Student: The target is the ribonuclease VapC from Acidobacteriota: MTVERALSFVDTNVLVYAFDRSNSPKKQVAQRLMNELMEEDRLRVSTQVLQELFVTLTRKVSQRCSSEEALAVLEDLTAWPLMVVADAAIRSAVRLADQAELSFWDALVVVAAARSGAAVLYTEDLNDGQEILGVRISNPFAG

The starting minibinder is: GFTEEELREIIKELKMELFEAAVEFMDLKAEAEEGGEDLEEELEEIFKEMKEIYAEIREAEAQL

The two are predicted to dock like this:
């Protein structure tokens, strides 16, 4: 059951579809999700998401942004509440990864979502419908 | 001027416009790369718009 006005964290693997050059249903879903969350002031992201987006925009063969162009795209996301991943989040992610048998990177995104105050984490990874650290995992492309 | 509530709504609208411009920029970049078309002027115009909207957001936020 989804909390309709819940603060929602968007993982990199969902966010990048909004900028996908391949026209797809996933692109349309990602853009609609981003617009909905922005309109309702519910969008949360982290410094890890921005770092991963930068790498994607500058290193992918199909999309070659200069650093300046990639930074300009990132600036739209820095205008929204940004959870800064620092040492405390890293330590929590290490413990979560061990306890829940997650990769460190998956654990870090869940910790960042929880610390941002989000009740929902939108991601293609992890198990859709699962709850971790009080954050419900939702794959917006499922179904 | 604007009340704090009005200013926050204006800022939200600018943030949504910035996202839309970034999407347009990436779409146009993909089109230029796939088609081999010279869309440099259009790309520059959108890029400039993105920077201007961002600056407007920063200026508006400084008033809060």
């Amino acid at each position: 059951m989804t909390v309709e006005r819940a603060l929602s964290f968007v993982d990199t693997n969902v966010l990048v579809y909004a900028f996908d050059r391949s026209n797809s249903p996933k692109k349309q879903v990602a853009q609609r999700l981003m617009n909905e969350l922005m309109e309702e002031d519910r969008l949360r992201v982290s410094t890890q998401v921005l770092q991963e987006l930068f790498v994607t925009l500058t290193r992918k063969v199909s999309q070659r942004c200069s650093s300046e162009e990639a930074l300009a795209v990132l600036e739209d996301l820095t205008a929204w509440p940004l959870m800064v991943v620092a040492d405390a989040a890293i330590r929590s992610a290490v413990r979560l990864a061990d306890q829940a048998e997650l990769s460190f990177w998956d654990a870090l995104v869940v910790v960042a979502a929880a610390r941002s105050g989000a009740a929902v984490l939108y991601t293609e990874d992890l198990n859709d419908g699962q709850e971790i650290l009080g954050v419900r995992i939702s794959n917006p492309f499922a179904g | 001027g604007f009340t704090e509530e009005e200013l926050r709504e204006i800022i939200k609208e600018l943030k949504m416009e910035l996202f839309e411009a970034a999407v347009e920029f990436m779409d146009l970049k993909a089109e230029a790369e796939e088609g081999g078309e010279d869309l440099e002027e259009e790309l520059e115009e959108i890029f400039k718009e993105m920077k201007e909207i961002y600056a407007e957001i920063r200026e508006a936020e400084a008033q809060l």

Tutor: Every structure and binding outcome here is computed, not measured.

Student: The first step is F2Y with Y54F. Binder F2 has no steady contact, while Y54 rests against target E75. What happens?

Tutor: The design ranks about the same, so the baseline stays. F54 still meets target E75, suggesting the hydroxyl adds little.

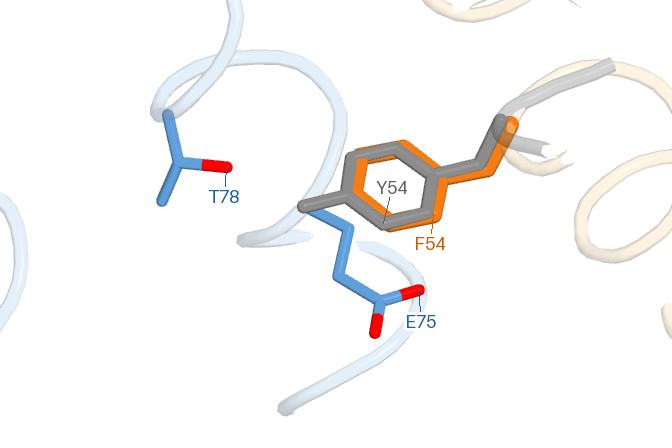
Y54F near target E75 and T78, with the old side chain gray, the new one orange and target residues blue. The close-ups each come from a single predicted structure, whose polar contacts are dashed; the text follows the consensus of the predictions, so the two can differ.

Student: What about D27N, K29R and K51N? The originals form salt bridges with target K27, E69 and E75, respectively.

Tutor: That is a predicted loss. R29 keeps its bridge, but N27 only hydrogen-bonds to target K27 and N51 hardly reaches the target. Giving up those charge pairs may be the cost.

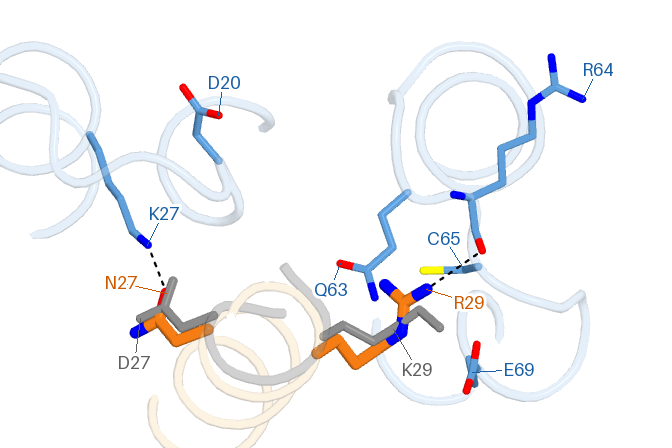
K29R and D27N near target K27, R64 and E69.

Student: And V23A with F25I? Binder V23 touches target F19, and binder F25 touches target E69.

Tutor: The modelled interface deteriorates sharply, leaving no reliable pose. Both side chains shrink, which may remove needed packing.

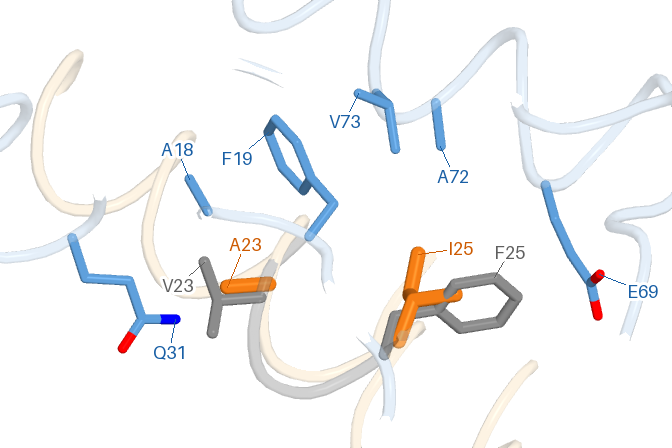
V23A and F25I near target F19 and E69.

Student: Next are A30R and E33D. Binder A30 contacts target R21, and E33 grazes target S62, Q63 and R64.

Tutor: No real change is predicted. R30 hydrogen-bonds to target Q63 and the backbone of target F19, yet those additions bring no net benefit.

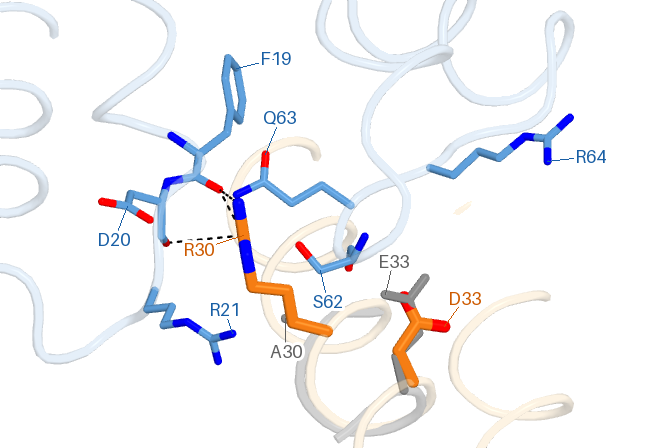
A30R and E33D near target F19, R21 and Q63.

Student: How about A22W and Y54L, where the old residues touch target V73 and E75?

Tutor: It ranks far worse. W22 reaches target F19, E69 and V73, but binder F19, M26 and M50 each lose packing. The bulky ring may wedge the surfaces apart.

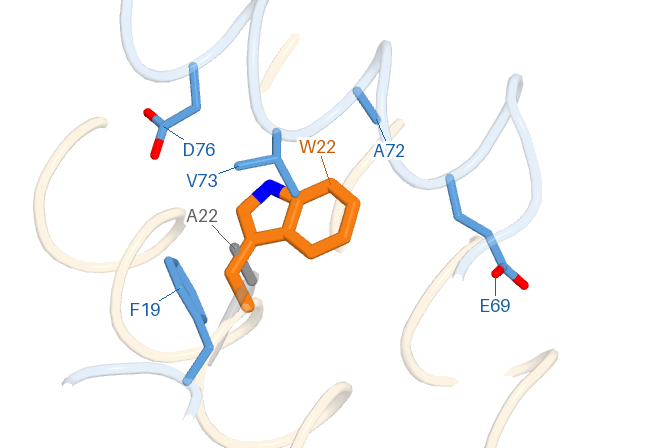
A22W near target F19, E69 and V73.

Student: What of M16Y, F19Y and E33K? Binder M16 lies on target M38 and E39, binder F19 on target A18, F19, M34 and M38, and E33 is peripheral.

Tutor: A large predicted loss follows. Y19 touches target D76 but leaves target A18 and F19. A hydroxyl may suit this greasy patch poorly, though the other edits could contribute.

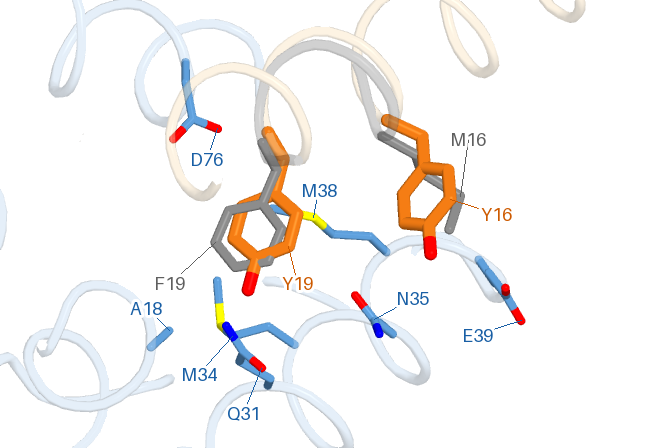
F19Y and M16Y near target M34, M38 and D76.

Student: Now V23I, F25Y and A30T, at binder positions touching target F19, E69 and R21, respectively?

Tutor: The modelled interface improves, and this becomes the baseline. I23 extends to target Q31, Y25 hydrogen-bonds to target E69, and T30 stays on target R21. Fuller packing and the new bond plausibly help, though neither is isolated.

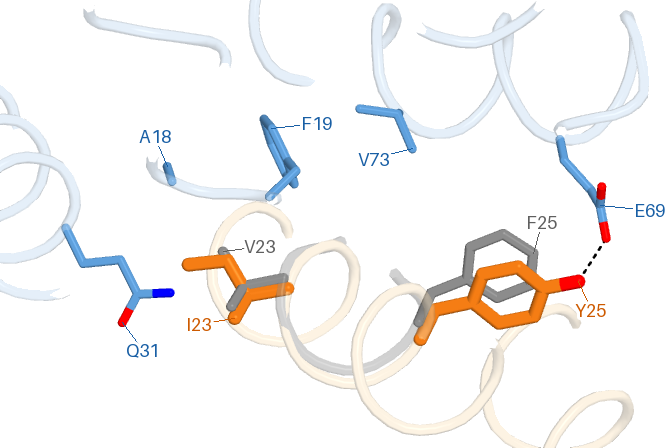
V23I and F25Y near target F19, Q31 and E69.

Student: From there, M16N and T30W? Binder M16 covers target N35, M38 and E39, and T30 meets target R21.

Tutor: The pair is predicted to destabilize the complex. W30 adds contacts with target Q63 and the backbone of target F19, but N16 only skims the surface. Lost packing on target M38 may matter more.

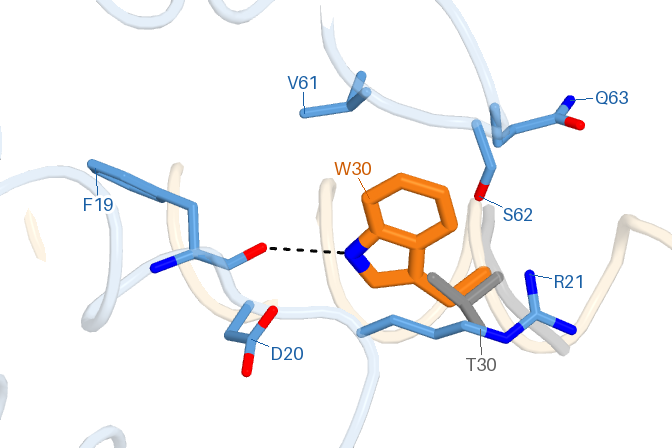
T30W near target F19, R21 and Q63.

Student: Then F19Y, E20D, I23V and Y54E? Binder F19 and I23 share target F19, E20 hydrogen-bonds to target N35, and Y54 meets target E75.

Tutor: This ranks much worse, with no trustworthy pose. Tyrosine again brings polarity to the hydrophobic patch, and E54 might repel target E75.

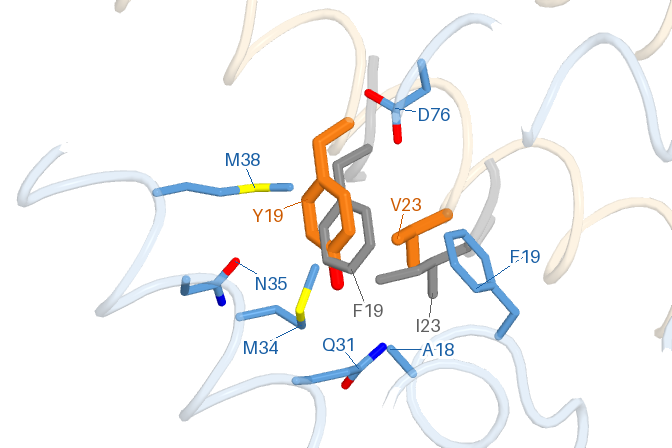
F19Y and I23V near target F19, M34 and M38.

Student: What about A22E and E34M? Binder A22 grazes target F19 and V73, and E34 pairs with target R21.

Tutor: The predicted loss is large. E22 sits close to target D76, like charge against like, while M34 makes no steady contact. Repulsion and the missing salt bridge probably both hurt.

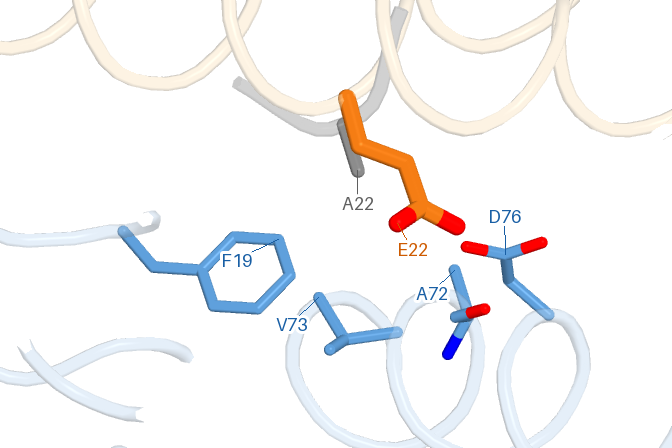
A22E near target V73 and D76.

Student: Consider K12Q, K15M, F19Y and E61R. The binder's lysines bond to the backbone of target E39 and A79, its F19 occupies the hydrophobic patch, and E61 brushes target A79.

Tutor: The modelled interface deteriorates severely, and no dependable pose emerges. Neither replacement for lysine can make its charged hydrogen bond, and Y19 remains a suspect.

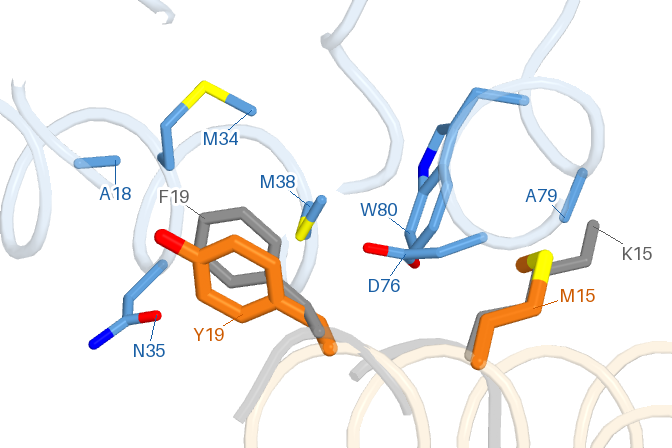
F19Y and K15M near target M38, A79 and W80.

Student: And K15G, F19I and I23L? Binder K15 lies against target A79 and W80, while the other two meet target F19.

Tutor: Another large predicted loss, with the placement uncertain. Glycine removes a side chain and tends to loosen helices, and isoleucine may not fill the ring's space.

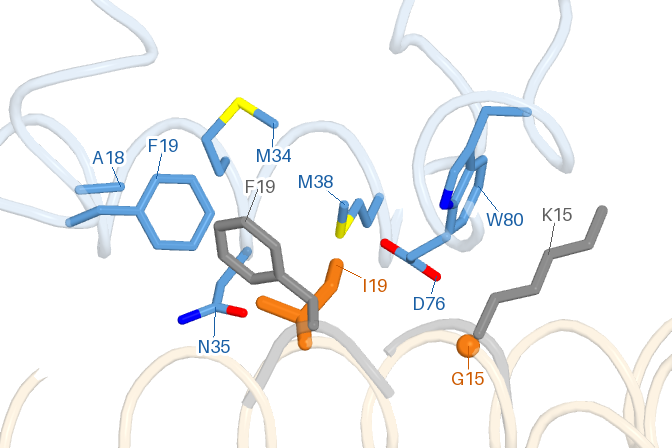
F19I and K15G, laid onto the earlier design's pose, near target F19, M38 and W80.

Student: Next come L18Y, E20P, K29H and E33D. The originals engage target D76, N35, E69 and R21, the last two through salt bridges.

Tutor: It ranks far below the baseline and lacks a credible pose. Proline likely disrupts the main binding helix, and both bridges are at risk.

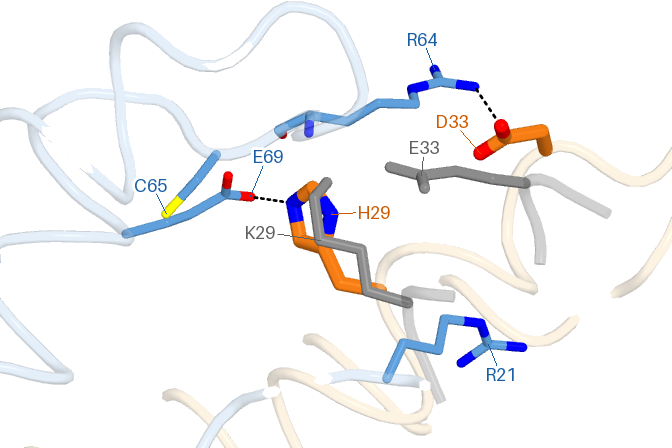
K29H and E33D near target R21 and E69.

Student: What of F19L, E20L, D27N and E34Q? Binder F19 sits in the patch, E20 bonds to target N35, and D27 and E34 pair with target K27 and R21.

Tutor: These are predicted to destabilize the complex greatly, and its geometry is unresolved. The ring and the charge pairs disappear together, so blame cannot be divided.

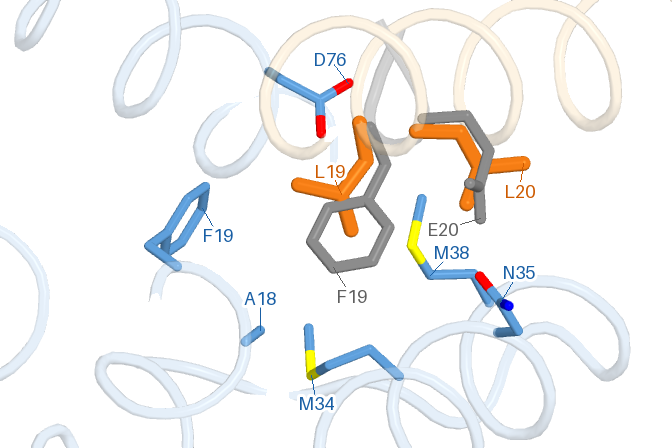
F19L and E20L near target F19, M34 and N35.

Student: How do A22F, E34W and F47M fare? Binder A22 sits by target V73, E34 bridges to target R21, and F47 covers target E68, E69 and A72.

Tutor: They rank far worse. F22 presses on target F19 and V73, W34 touches target R21 without the charge, and M47 keeps only target E69. Every larger residue tried at binder position 22 accompanies a loss, hinting at limited room.

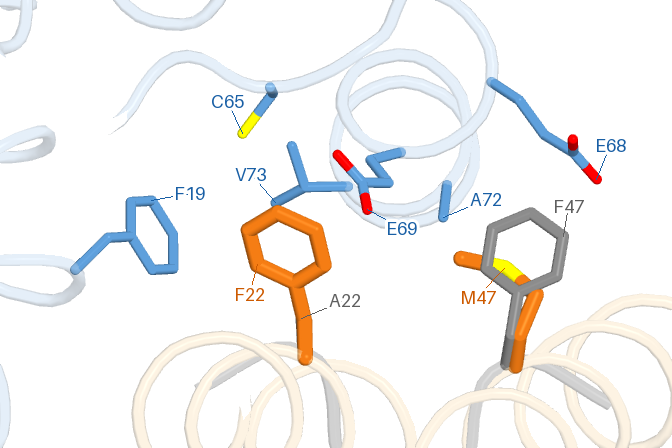
A22F and F47M near target F19, E69 and V73.

Student: And M16F, E34Y, M50K and K51F? The methionines lie around target M38 and on target A72 and V73, while E34 and K51 pair with target R21 and E68.

Tutor: The predicted loss is severe, with no convincing pose. Removing the bridges and putting lysine against a nonpolar surface could each be responsible.

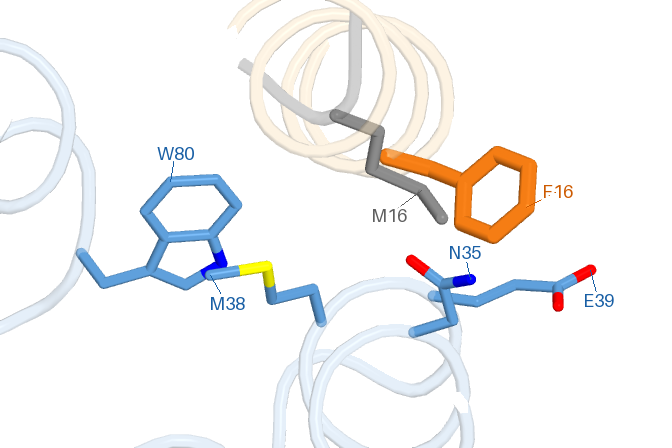
M16F near target N35, M38 and E39.

Student: What about I23V, Y25F, F47Y and Y54F? Binder I23 touches target F19 and Q31, Y25 bonds to target E69, F47 lies around target A72, and Y54 meets target E75.

Tutor: The ranking is essentially unchanged, so the baseline stands. The target Q31 contact and E69 hydrogen bond go, while binder F19 and M26 gain contacts. That may compensate, and it cautions against calling I23 or Y25 essential.

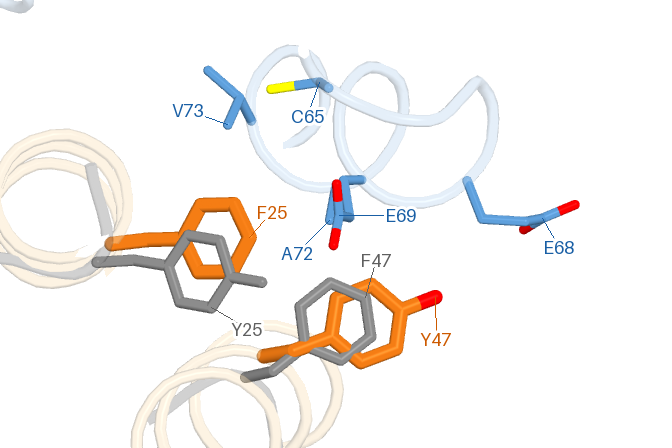
F47Y and Y25F near target E69 and A72.

Student: Now K15H, L18H, G35D and Y54H? Binder K15 contacts target A79 and W80, L18 target D76, Y54 target E75, and G35 nothing steadily.

Tutor: This is a predicted gain, and all four edits carry forward. H15 and H18 both hydrogen-bond to target D76, H54 meets target A72, and binder K12 now pairs with target D41. D35 makes no steady contact. Histidine can both pack and donate a hydrogen bond, which probably suits the aspartate.

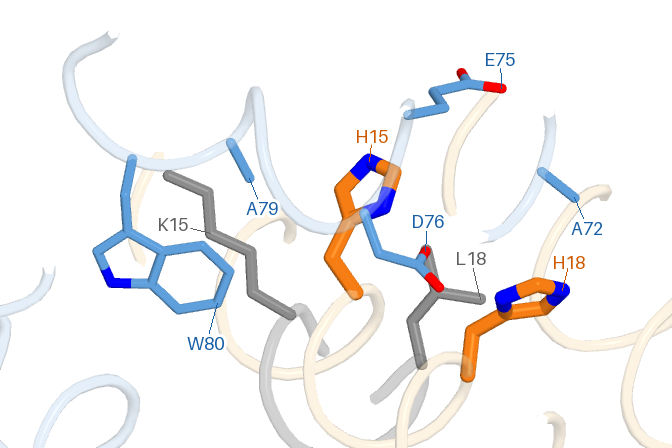
K15H and L18H near target A72, D76 and W80.

Student: And M16T with E20F? Binder M16 touches target M38 and E39, and E20 touches target N35.

Tutor: They are predicted to stabilize the complex, giving a new baseline. T16 keeps target M38, while F20 spreads across target Q31, M34 and N35. The ring plausibly extends the hydrophobic contact beside binder F19, though the edits are not tested separately.

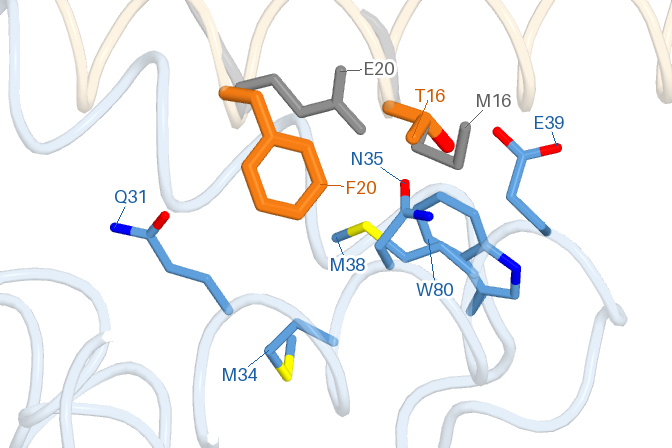
M16T and E20F near target Q31, M34, N35 and M38.

Student: Which design is best overall?

Tutor: That one, which ranks far better than the start and has a confidently predicted interface: GFTEEELREIIKELHTEHFFAAIEYMDLKTEAEEDGEDLEEELEEIFKEMKEIHAEIREAEAQL

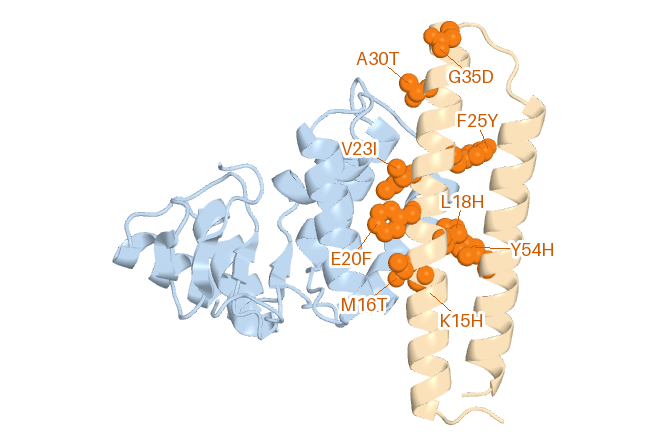
The final complex, with the target pale blue, the binder pale orange and side chains that differ from the start as orange spheres.

Student: So what does this target want?

Tutor: The predictions favor a helix with a hydrophobic center. Binder F19 lies against target F19, M34, M38, V73 and L77, flanked by aromatic F20 and aliphatic I23 and M26, with T16 on target M38. They also favor hydrogen-bonding rings at binder positions 15 and 18, facing target D76, and complementary charges around the edge: binder K12 with target D41, D27 with target K27 and R64, K29 with target E69, and E33 with target R21.

They disfavor replacing binder F19, putting bulk or negative charge at position 22, placing proline within the helix, and stripping salt bridges. Because the edits all come in groups, these preferences are inferred from patterns across the steps.